A glutamate on a helix sat at the heart of this site, with more acidic residues on either side, a hydrophobic patch nearby and a strand beyond. It belongs to the target, an ABM domain-containing protein from the Terrabacteria group, and the binder was a 125-residue nanobody.

Target sequence: MPFMIRFDQGTVTVEQYHAINQGLEDAGQGNPVGREYHVGYIEDDGRLSVVDIWDSMENFETFGETLLPVLEAVGADAGEPRILPVDNIILGQ

Starting nanobody: QVQLVESGGGVVQTGDSLMLSCTVSGHISEHAVLGWFRQTPRKQREFVAAIMRRIGWPIYGNSVKGRFTVSRDNAKNMVYLRMNSLKPEDTAVYFCAVKQDAVGSFVSSAEYYYWGQGTQVTVSS

Predicted complex (target, then binder):
């Protein structure tokens, strides 16, 4: 069963988001195993939030081992994740 | 058959630091979340902090963020709460708890299945 992970409780800027993405690419985790979809979106106050769809907790936690040091190196506060089971995914064209 | 035992509570002064420990006996999932809650006699149980056991991702309640640090030692089956810059408002019984995994709410005490007996922390003015 896939699940959704939402990072919308932090204070990540758009600039930090791109630095995080670069750090993940540099660590070989730009396209991590098990992440089916990734959306970075801009809140009304300009903060960057993320919604991911992951195929399993195991794959997310494995990715988290890389993500945490990248967040620390950038000095970004992603906030607490909200993790919810996915009932359905309908793909666009 | 999971048992949780908190230790390290005591009486301290405003501005002091204190470290709480929680020993986890028995088997818990590697995907578990280890949490700290606190309660005063007149209030509902308040979320303090939590940590994802496998990867060490910490979560903090708003009233303690920046002052408290949660950590764990998986080899010893222990979770810790380091409390800095203590205030009289931090006076409470502190409970260690286990949630099955990271799905749902970290802050809802109803999602935590195993609880310790608690340890008293008293911060004098």
């Amino acid at each position: 069963m896939p699940f959704m992970i939402r990072f919308d409780q932090g204070t990540v800027t758009v600039e930090q988001y791109h630095a995080i993405n670069q750090g993940l690419e540099d660590a070989g985790q730009g396209n991590p195993v098990g992440r089916e979809y990734h959306v970075g979106y801009i809140e009304d106050d300009g903060r960057l939030s993320v919604v991911d769809i992951w195929d399993s907790m195991e794959n997310f936690e494995t990715f988290g081992e890389t993500l945490l040091p990248v967040l620390e190196a950038v000095g970004a506060d992603a906030g607490e994740p909200r993790i919810l089971p996915v009932d359905n995914i309908i793909l666009g064209q | 058959q999971v048992q949780l035992v908190e230790s390290g509570g005591g009486v301290v002064q405003t501005g002091d630091s204190l470290m709480l420990s929680c020993t986890v006996s028995g088997h818990i999932s590697e995907h578990a979340v280890l949490g700290w809650f606190r309660q005063t006699p007149r209030k509902q149980r308040e979320f303090v902090a939590a940590i994802m056991r496998r990867i060490g991702w910490p979560i903090y309640g708003n009233s303690v963020k920046g002052r408290f640090t949660v950590s764990r030692d998986n080899a010893k089956n222990m979770v810790y709460l380091r409390m800095n810059s203590l205030k009289p408002e931090d006076t409470a019984v502190y409970f260690c708890a286990v949630k099955q995994d990271a799905v749902g709410s970290f802050v809802s005490s109803a999602e935590y299945y195993y609880w310790g007996q608690g340890t008293q922390v008293t911060v004098s003015s």

All structures and effects here are computed predictions, untested by experiment. Residues are numbered sequentially along each chain, not by an antibody scheme. Each mutant was made from the best design so far, called the reference, and compared with it.

At the start, the binder's His31 in CDR1 and Met52, Arg54 and Ile55 in CDR2 surrounded that glutamate, Glu61. Its Trp57 lay on the hydrophobic patch, while CDR3 met the strand at target Ile83.

## Mutant 1: positions 31 and 54

Should His31Lys + Arg54Leu be adopted, the prediction ran, the target would be held far more weakly. The binder's His31 had hydrogen-bonded to target Glu61, while Arg54 had formed salt bridges with Glu61 and Glu65 and a hydrogen bond to Thr62. The mutant could not be placed reliably. Leucine offers an acidic surface neither charge nor hydrogen bonds, though either mutation could have been responsible.

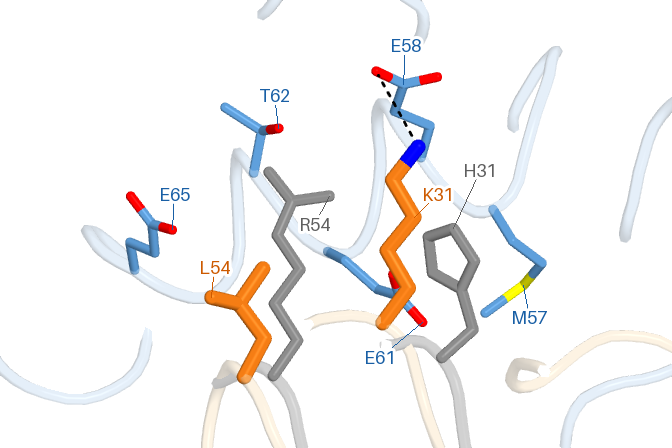
Arg54Leu and His31Lys near target Glu58, Glu61, Thr62 and Glu65, with old side chains gray, new ones orange and target residues blue. Only one of the repeated predictions is pictured each time, with dashes for its possible hydrogen bonds; a bond that most other predictions lack is treated as absent in the text.

## Mutant 2: positions 54, 102 and 107

For Arg54Tyr + Ala102Val + Val107Ile, predicted affinity fell relative to the reference. Tyr54 still rested on target Glu61 but lacked arginine's salt bridges and hydrogen bond, and the binder's Met52 lost contact with Glu61. In CDR3, Val102 reached target Ile83 as well as Met57, while position 107 still only grazed Glu80. The lost polar contacts probably outweighed the extra packing.

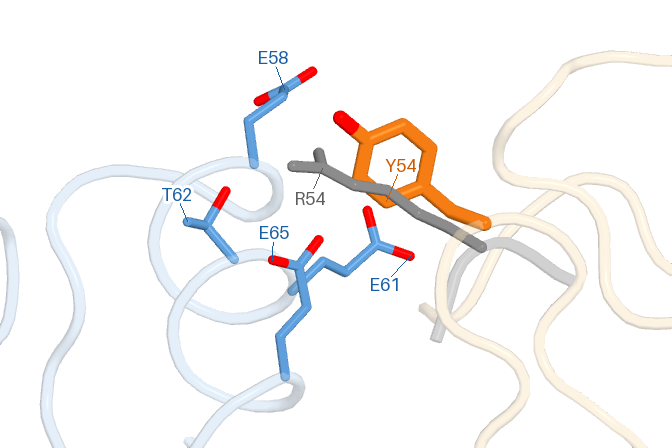
Arg54Tyr beside target Glu58, Glu61, Thr62 and Glu65.

## Mutant 3: positions 56, 103 and 104

With Gly56Leu + Val103Ile + Gly104Pro introduced, the computed verdict was severely impaired binding. Previously Gly56 had brushed target Leu68, Val103 had leaned on Ile83, and Gly104 had made a backbone hydrogen bond with Ile83. No dependable complex emerged afterward. Proline restricts the backbone and has no amide hydrogen, so it may have broken that pairing, although the other mutations may have contributed.

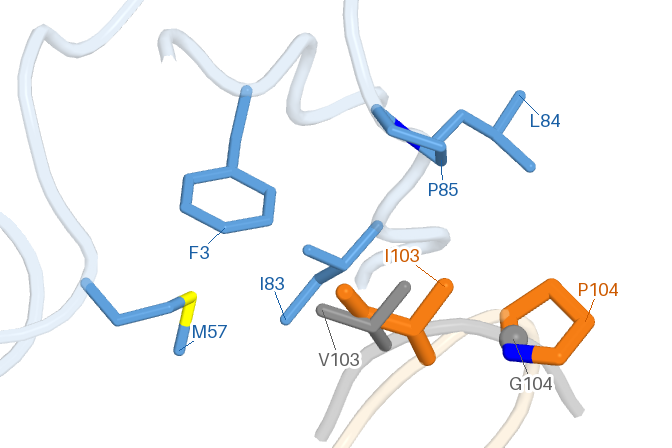
Val103Ile and Gly104Pro with target Phe3, Met57, Ile83, Leu84 and Pro85.

## Mutant 4: positions 54 and 106

Within the binder, Arg54Tyr + Phe106Leu decreased modelled affinity. Leu106 in CDR3 kept phenylalanine's contact with target Pro81. Tyr54 again lay against target Glu61 without the salt bridges or the bond to Thr62, and the binder's Met52 again came away. The repetition suggested that a neutral ring was a poor substitute for arginine among these glutamates.

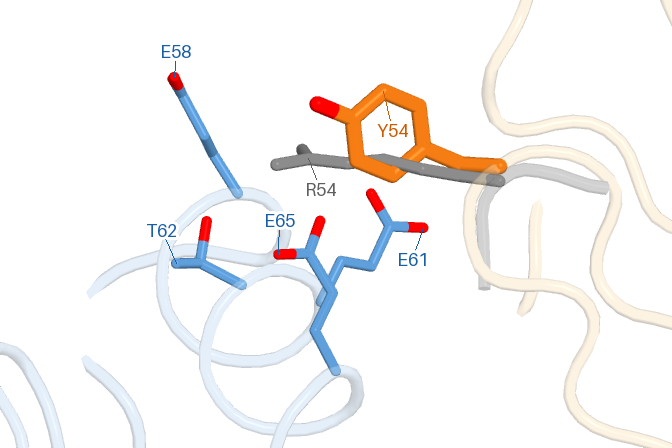
Arg54Tyr facing target Glu58, Glu61, Thr62 and Glu65.

## Mutant 5: position 57

Next came Trp57Ser, and the predicted outcome was a large loss of affinity. The tryptophan had spread across target Phe7, Leu67, Leu68, Leu71 and Pro81. With small, polar serine in its place, the nanobody found no convincing position on the target. This lone mutation pointed to the indole ring as a hydrophobic anchor.

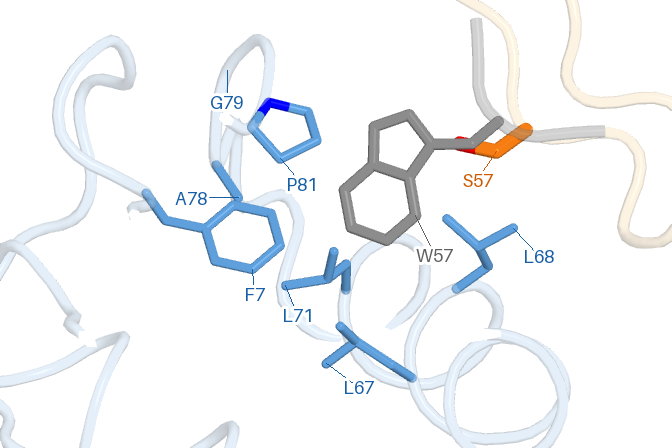
Trp57Ser among target Phe7, Leu67, Leu68, Leu71 and Pro81.

## Mutant 6: positions 54 and 58

The Arg54Lys + Pro58Glu mutant showed essentially unchanged predicted binding, and the reference stayed. Lys54 touched target Glu61 without reproducing arginine's salt bridges or hydrogen bond, and binder position 58 had no lasting contact before or after. Perhaps a positive charge near the glutamates was enough, or perhaps the mutations offset each other.

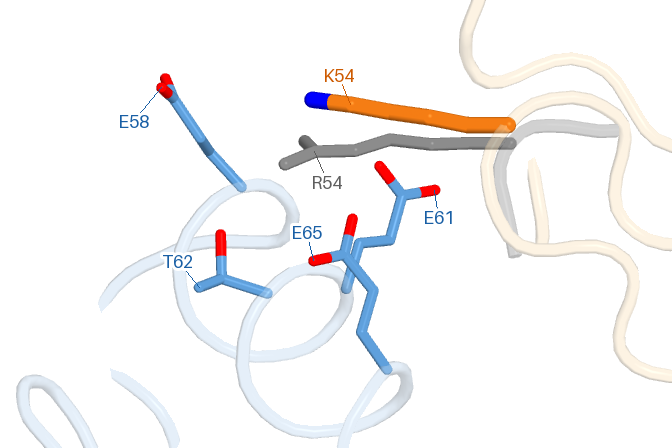
Arg54Lys near target Glu58, Glu61, Thr62 and Glu65.

## Mutant 7: positions 55 and 107

Were Ile55Lys + Val107Lys adopted, the target was expected to be held much more weakly. Ile55 had nestled against target Glu61 and Leu68, whereas Val107 had only skimmed Glu80. The mutant gave no trustworthy binding geometry. Adding positive charge was evidently no general recipe, possibly because Lys55 brought it too near a hydrophobic surface.

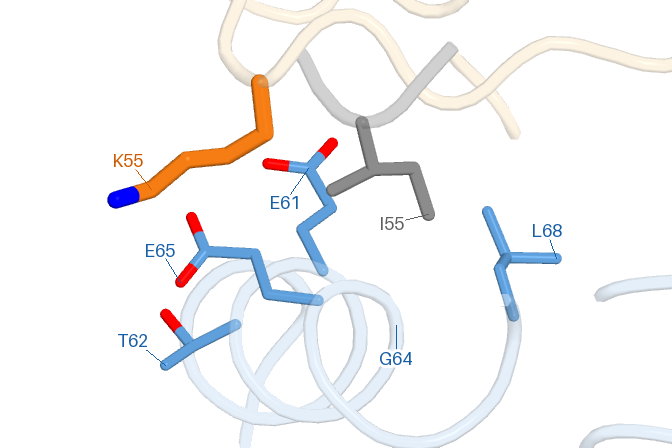
Ile55Lys with target Glu61, Gly64, Glu65 and Leu68.

## Mutant 8: positions 30 and 104

For Glu30Lys + Gly104Tyr, predicted affinity rose, and both mutations entered the reference. Glu30 in CDR1 had lacked a steady partner, but Lys30 formed a salt bridge with target Glu58. Tyr104 kept the backbone bond to target Ile83 and laid its ring on Leu84 and Pro85, which glycine could not reach. The binder's His31 also gained contact with target Met57. Either mutation, or both, could explain the gain.

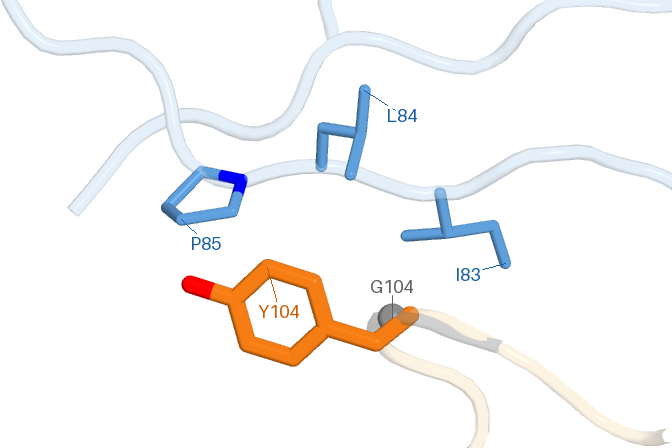
Gly104Tyr alongside target Ile83, Leu84 and Pro85.

## Mutant 9: positions 31 and 103

When His31Tyr + Val103Phe was introduced, the modelled verdict was impaired binding. Tyr31 kept histidine's packing but not its hydrogen bond to target Glu61. Phe103 added target Met57, Leu84 and Pro85 to valine's contacts with Phe3 and Ile83. Elsewhere, the binder's Arg54 gained a bond to the Glu58 backbone, while Trp57 left target Pro81. The missing hydrogen bond, or a shift forced by the larger rings, may have outweighed the wider coverage.

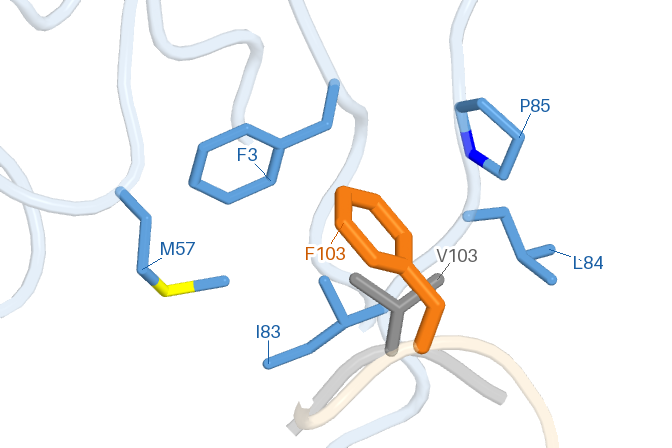
Val103Phe amid target Phe3, Met57, Ile83, Leu84 and Pro85.

## Mutant 10: positions 54 and 55

Within CDR2, Arg54Met + Ile55Phe sharply decreased computed affinity. Met54 hardly reached target Glu61 and gave up the salt bridges to Glu58 and Glu65 and the bond to Thr62. Phe55 stayed on target Glu61 and Gly64 but traded Glu65 for Leu68. The binder's His31 and Val103 also lost packing. Removing the charge likely hurt, and the bulkier ring may have compounded it.

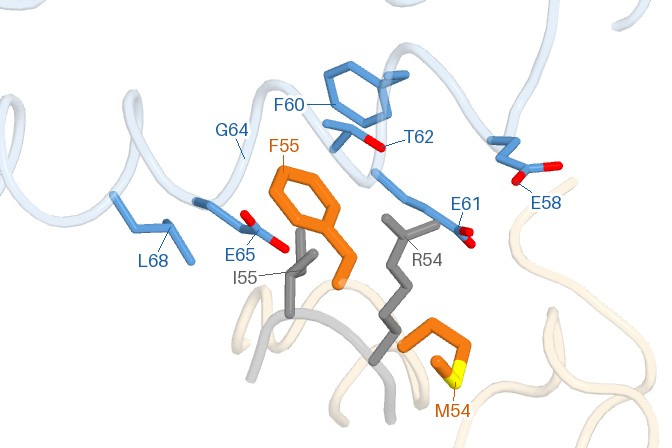
Ile55Phe and Arg54Met with target Glu58, Glu61, Gly64, Glu65 and Leu68.

## Mutant 11: positions 30 and 104

For Lys30Glu + Tyr104Asp, the predicted outcome was a loss of affinity. Glu30 put a like charge beside target Glu58 where the salt bridge had been. Asp104 retained the backbone bond to target Ile83 but no longer covered Leu84 and Pro85, and the binder's His31, Val103 and Phe106 shed contacts too. This fitted a preference for positive charge at 30 and a ring at 104, without separating them.

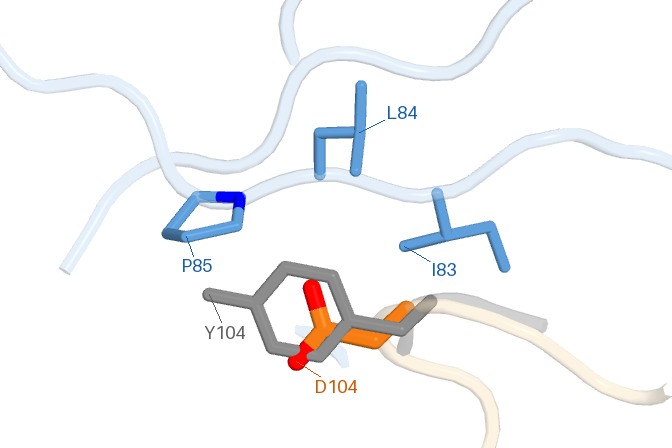
Tyr104Asp next to target Ile83, Leu84 and Pro85.

## Mutant 12: positions 102, 103 and 106

With Ala102Pro + Val103Thr + Phe106Trp adopted, the target was predicted to be held more tightly, and all three were carried forward. Ala102 had only brushed target Ile83, whereas Pro102 settled on Met57. Thr103 added target Pro85 to Phe3 and Ile83. Trp106 stayed on target Pro81 and gained packing and a backbone hydrogen bond with Glu80. A stiffer CDR3 and a broader ring plausibly improved the fit together.

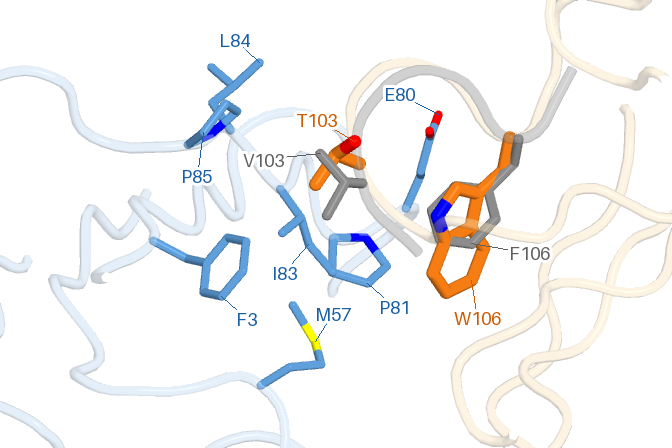
Val103Thr and Phe106Trp with target Phe3, Glu80, Pro81, Ile83 and Pro85.

## Mutant 13: position 58

Once Pro58Lys was introduced, the computed verdict was improved binding, making this the reference. Proline had grazed target Leu68, and lysine had no steady partner, so direct contacts did not explain it. The neighboring Trp57 gained target Ala78, while the binder's Ile55 left Glu65 and its framework Lys65 lost a salt bridge to Asp77. Removing proline may have let CDR2 resettle. Charge alone was a less certain explanation, since the earlier mutant carrying glutamate here had held level.

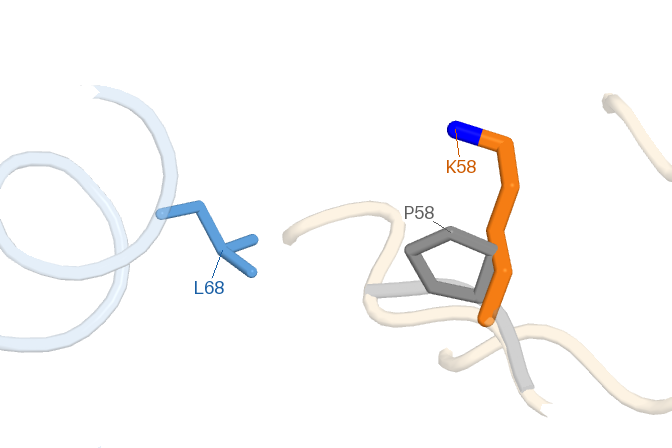
Pro58Lys and target Leu68.

## Mutant 14: positions 57, 59 and 104

The Trp57Tyr + Ile59Asn + Tyr104Lys mutant showed far poorer predicted binding. Tyr57 hydrogen-bonded to the backbone of target Phe60 and Gly64, but abandoned Leu67, Leu71, Ala78 and tryptophan's bond to Gly79. Asn59 added a hydrogen bond to target Glu80, while Lys104 kept its backbone bond but uncovered Leu84 and Pro85. The binder's Arg54 also lost salt bridges. New polar contacts apparently could not repay these losses.

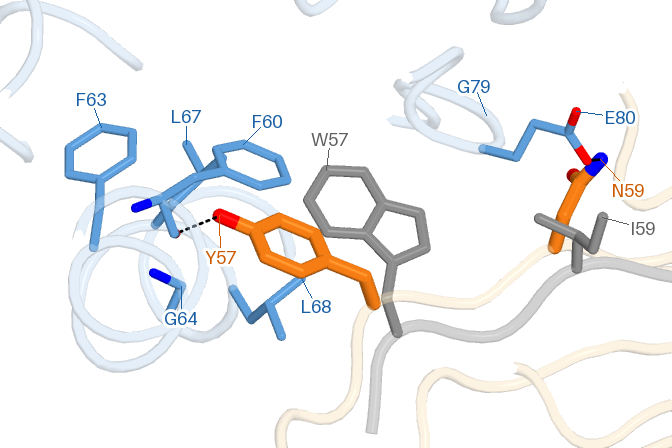
Trp57Tyr and Ile59Asn with target Phe60, Gly64, Leu67, Leu68, Gly79 and Glu80.

## Mutant 15: positions 54, 56 and 57

In the binder, Arg54Glu + Gly56Ala + Trp57Phe greatly decreased expected affinity. Arg54 had bridged target Glu58, Glu61 and Glu65, whereas Glu54 set a negative charge against Glu61. Phe57 picked up target Phe60 but lost Leu71, Ala78 and the bond to Gly79, having no ring NH to donate. Ala56, like glycine, merely skimmed target Leu68. Repulsion and a smaller anchor were the likely causes.

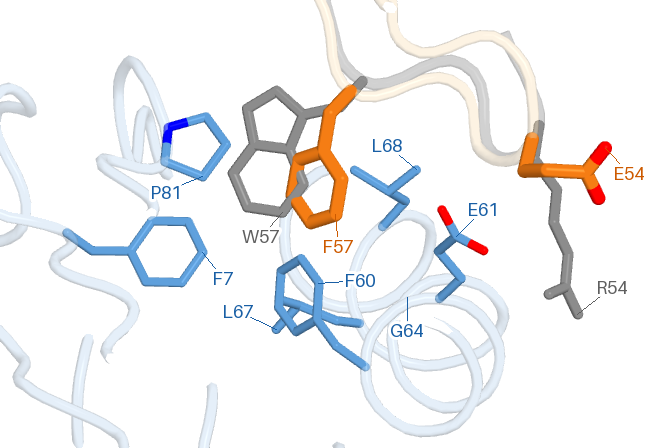
Trp57Phe and Arg54Glu with target Phe7, Phe60, Glu61, Leu67, Leu68 and Pro81.

## Mutant 16: position 52

Met52Ile followed, with a large predicted loss of affinity. Methionine had pressed against target Glu61, which isoleucine scarcely reached. The binder's Trp57 also lost target Leu71, Ala78 and its bond to Gly79. Although both side chains are hydrophobic, isoleucine is shorter and branches near the backbone, which may have disturbed how CDR2 seated the tryptophan.

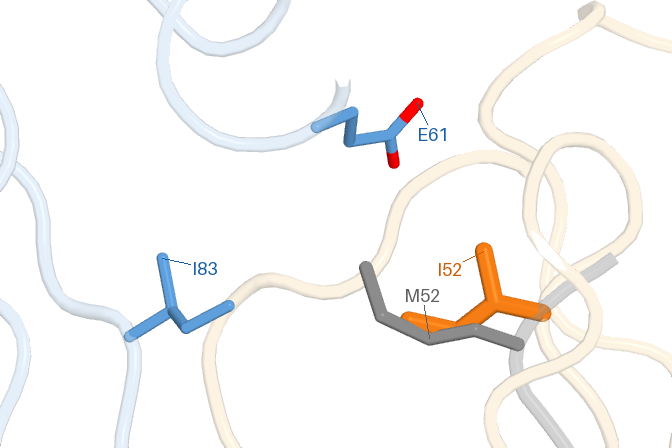
Met52Ile near target Glu61 and Ile83.

## Mutant 17: positions 54 and 105

For Arg54Tyr + Ser105Arg, modelled affinity fell below the reference. Ser105 had just grazed target Glu80, while Arg105 formed a salt bridge with it and lay against Arg82. The binder's Lys65 also regained target Asp77. But Tyr54 again forfeited arginine's polar contacts, and the binder's Ile55 left target Gly64. Salt bridges elsewhere seemingly could not replace the charge at the helix.

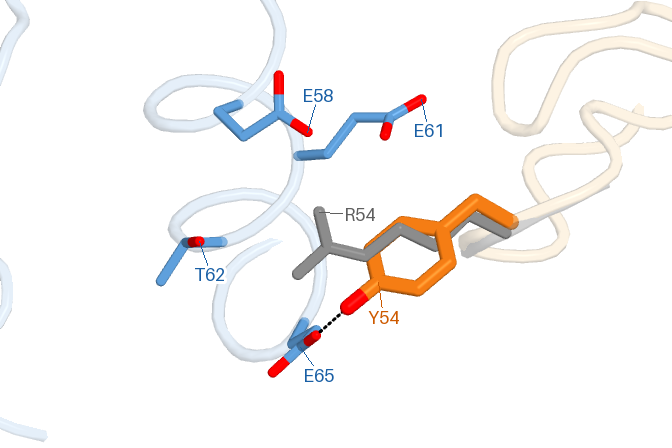
Arg54Tyr with target Glu58, Glu61, Thr62 and Glu65.

## Mutant 18: positions 102, 104 and 106

With Pro102Gly + Tyr104Gly + Trp106Ile introduced, the predicted verdict was heavily impaired binding. Gly102 lost target Met57 and scarcely met Ile83, Gly104 kept only its backbone bond, and Ile106 let go of Glu80 and Pro81. The binder's Trp57 and Thr103 also lost packing. CDR3 now covered less of the target, and the glycines probably made it floppier.

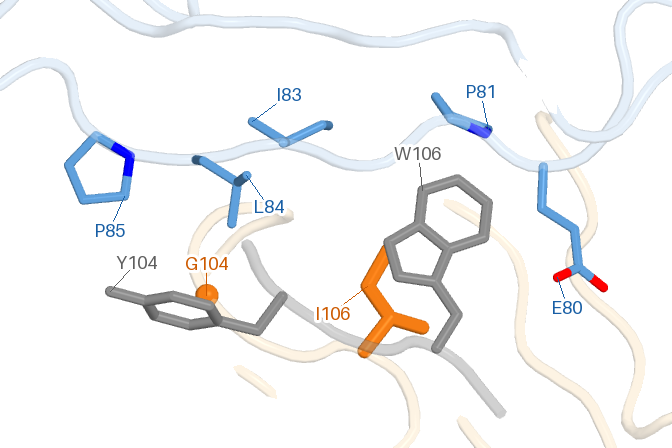
Tyr104Gly and Trp106Ile along target Glu80, Pro81, Ile83, Leu84 and Pro85.

## Mutant 19: position 59

The Ile59Tyr mutant showed poorer computed binding. Tyrosine kept isoleucine's contact with target Glu80 and added Gly79. The binder's Lys65 regained its salt bridge with target Asp77, while Thr103 slipped off Pro85. These contacts did not clearly account for the decline.

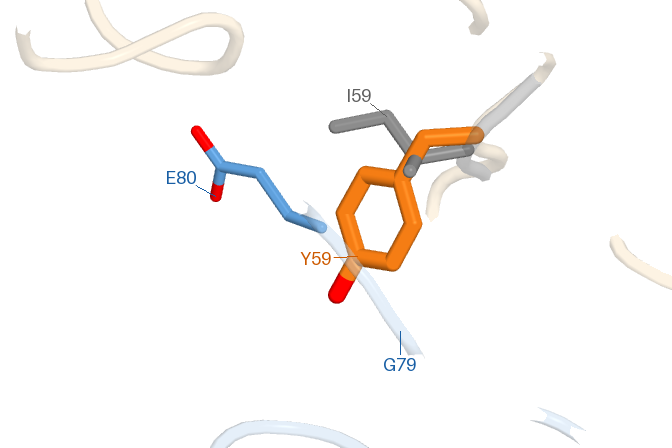
Ile59Tyr beside target Gly79 and Glu80.

## The final design

The best design was mutant 13, which carried Glu30Lys + Pro58Lys + Ala102Pro + Val103Thr + Gly104Tyr + Phe106Trp. It was predicted to bind far better than the starting nanobody, with a confidently modelled interface.

Final sequence: QVQLVESGGGVVQTGDSLMLSCTVSGHISKHAVLGWFRQTPRKQREFVAAIMRRIGWKIYGNSVKGRFTVSRDNAKNMVYLRMNSLKPEDTAVYFCAVKQDPTYSWVSSAEYYYWGQGTQVTVSS

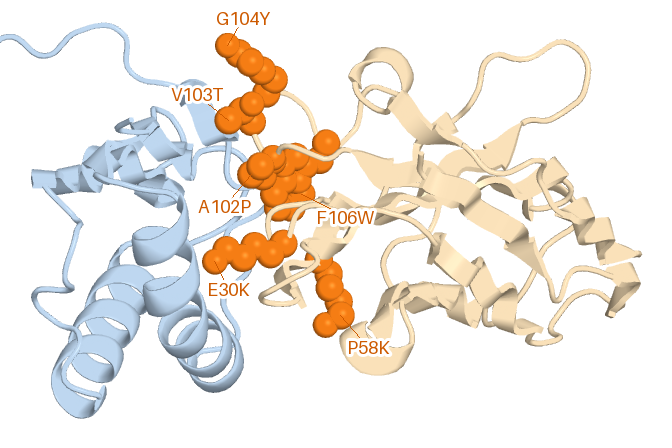
The whole final complex, with the target pale blue, the binder pale orange and side chains that differ from the start as orange spheres.

## What this target wants

The predictions favored tryptophan at binder position 57, spanning the target's Phe7, Leu67, Leu68, Leu71, Ala78 and Pro81 and hydrogen-bonding to the Gly79 backbone. Around it in CDR2, they preferred flexible methionine at 52, isoleucine at 55 and 59, and lysine over proline at 58.

Facing the target's acidic Glu58, Glu61 and Glu65, they favored positive side chains at binder positions 30 and 54, with a hydrogen-bonding histidine at 31. In CDR3, they favored proline at 102, compact threonine at 103, tyrosine at 104 covering target Leu84 and Pro85 while its backbone paired with Ile83, and tryptophan at 106 over target Glu80 and Pro81. These preferences, like that at 55, came from combined mutations and were less certain individually.

The clearest things to avoid were serine at 57, isoleucine at 52 and tyrosine at 59. In combinations, the predictions also disfavored a neutral or acidic residue at 54, lysine at 55, a smaller ring at 57, proline at 104, and stripping CDR3 of its aromatic side chains.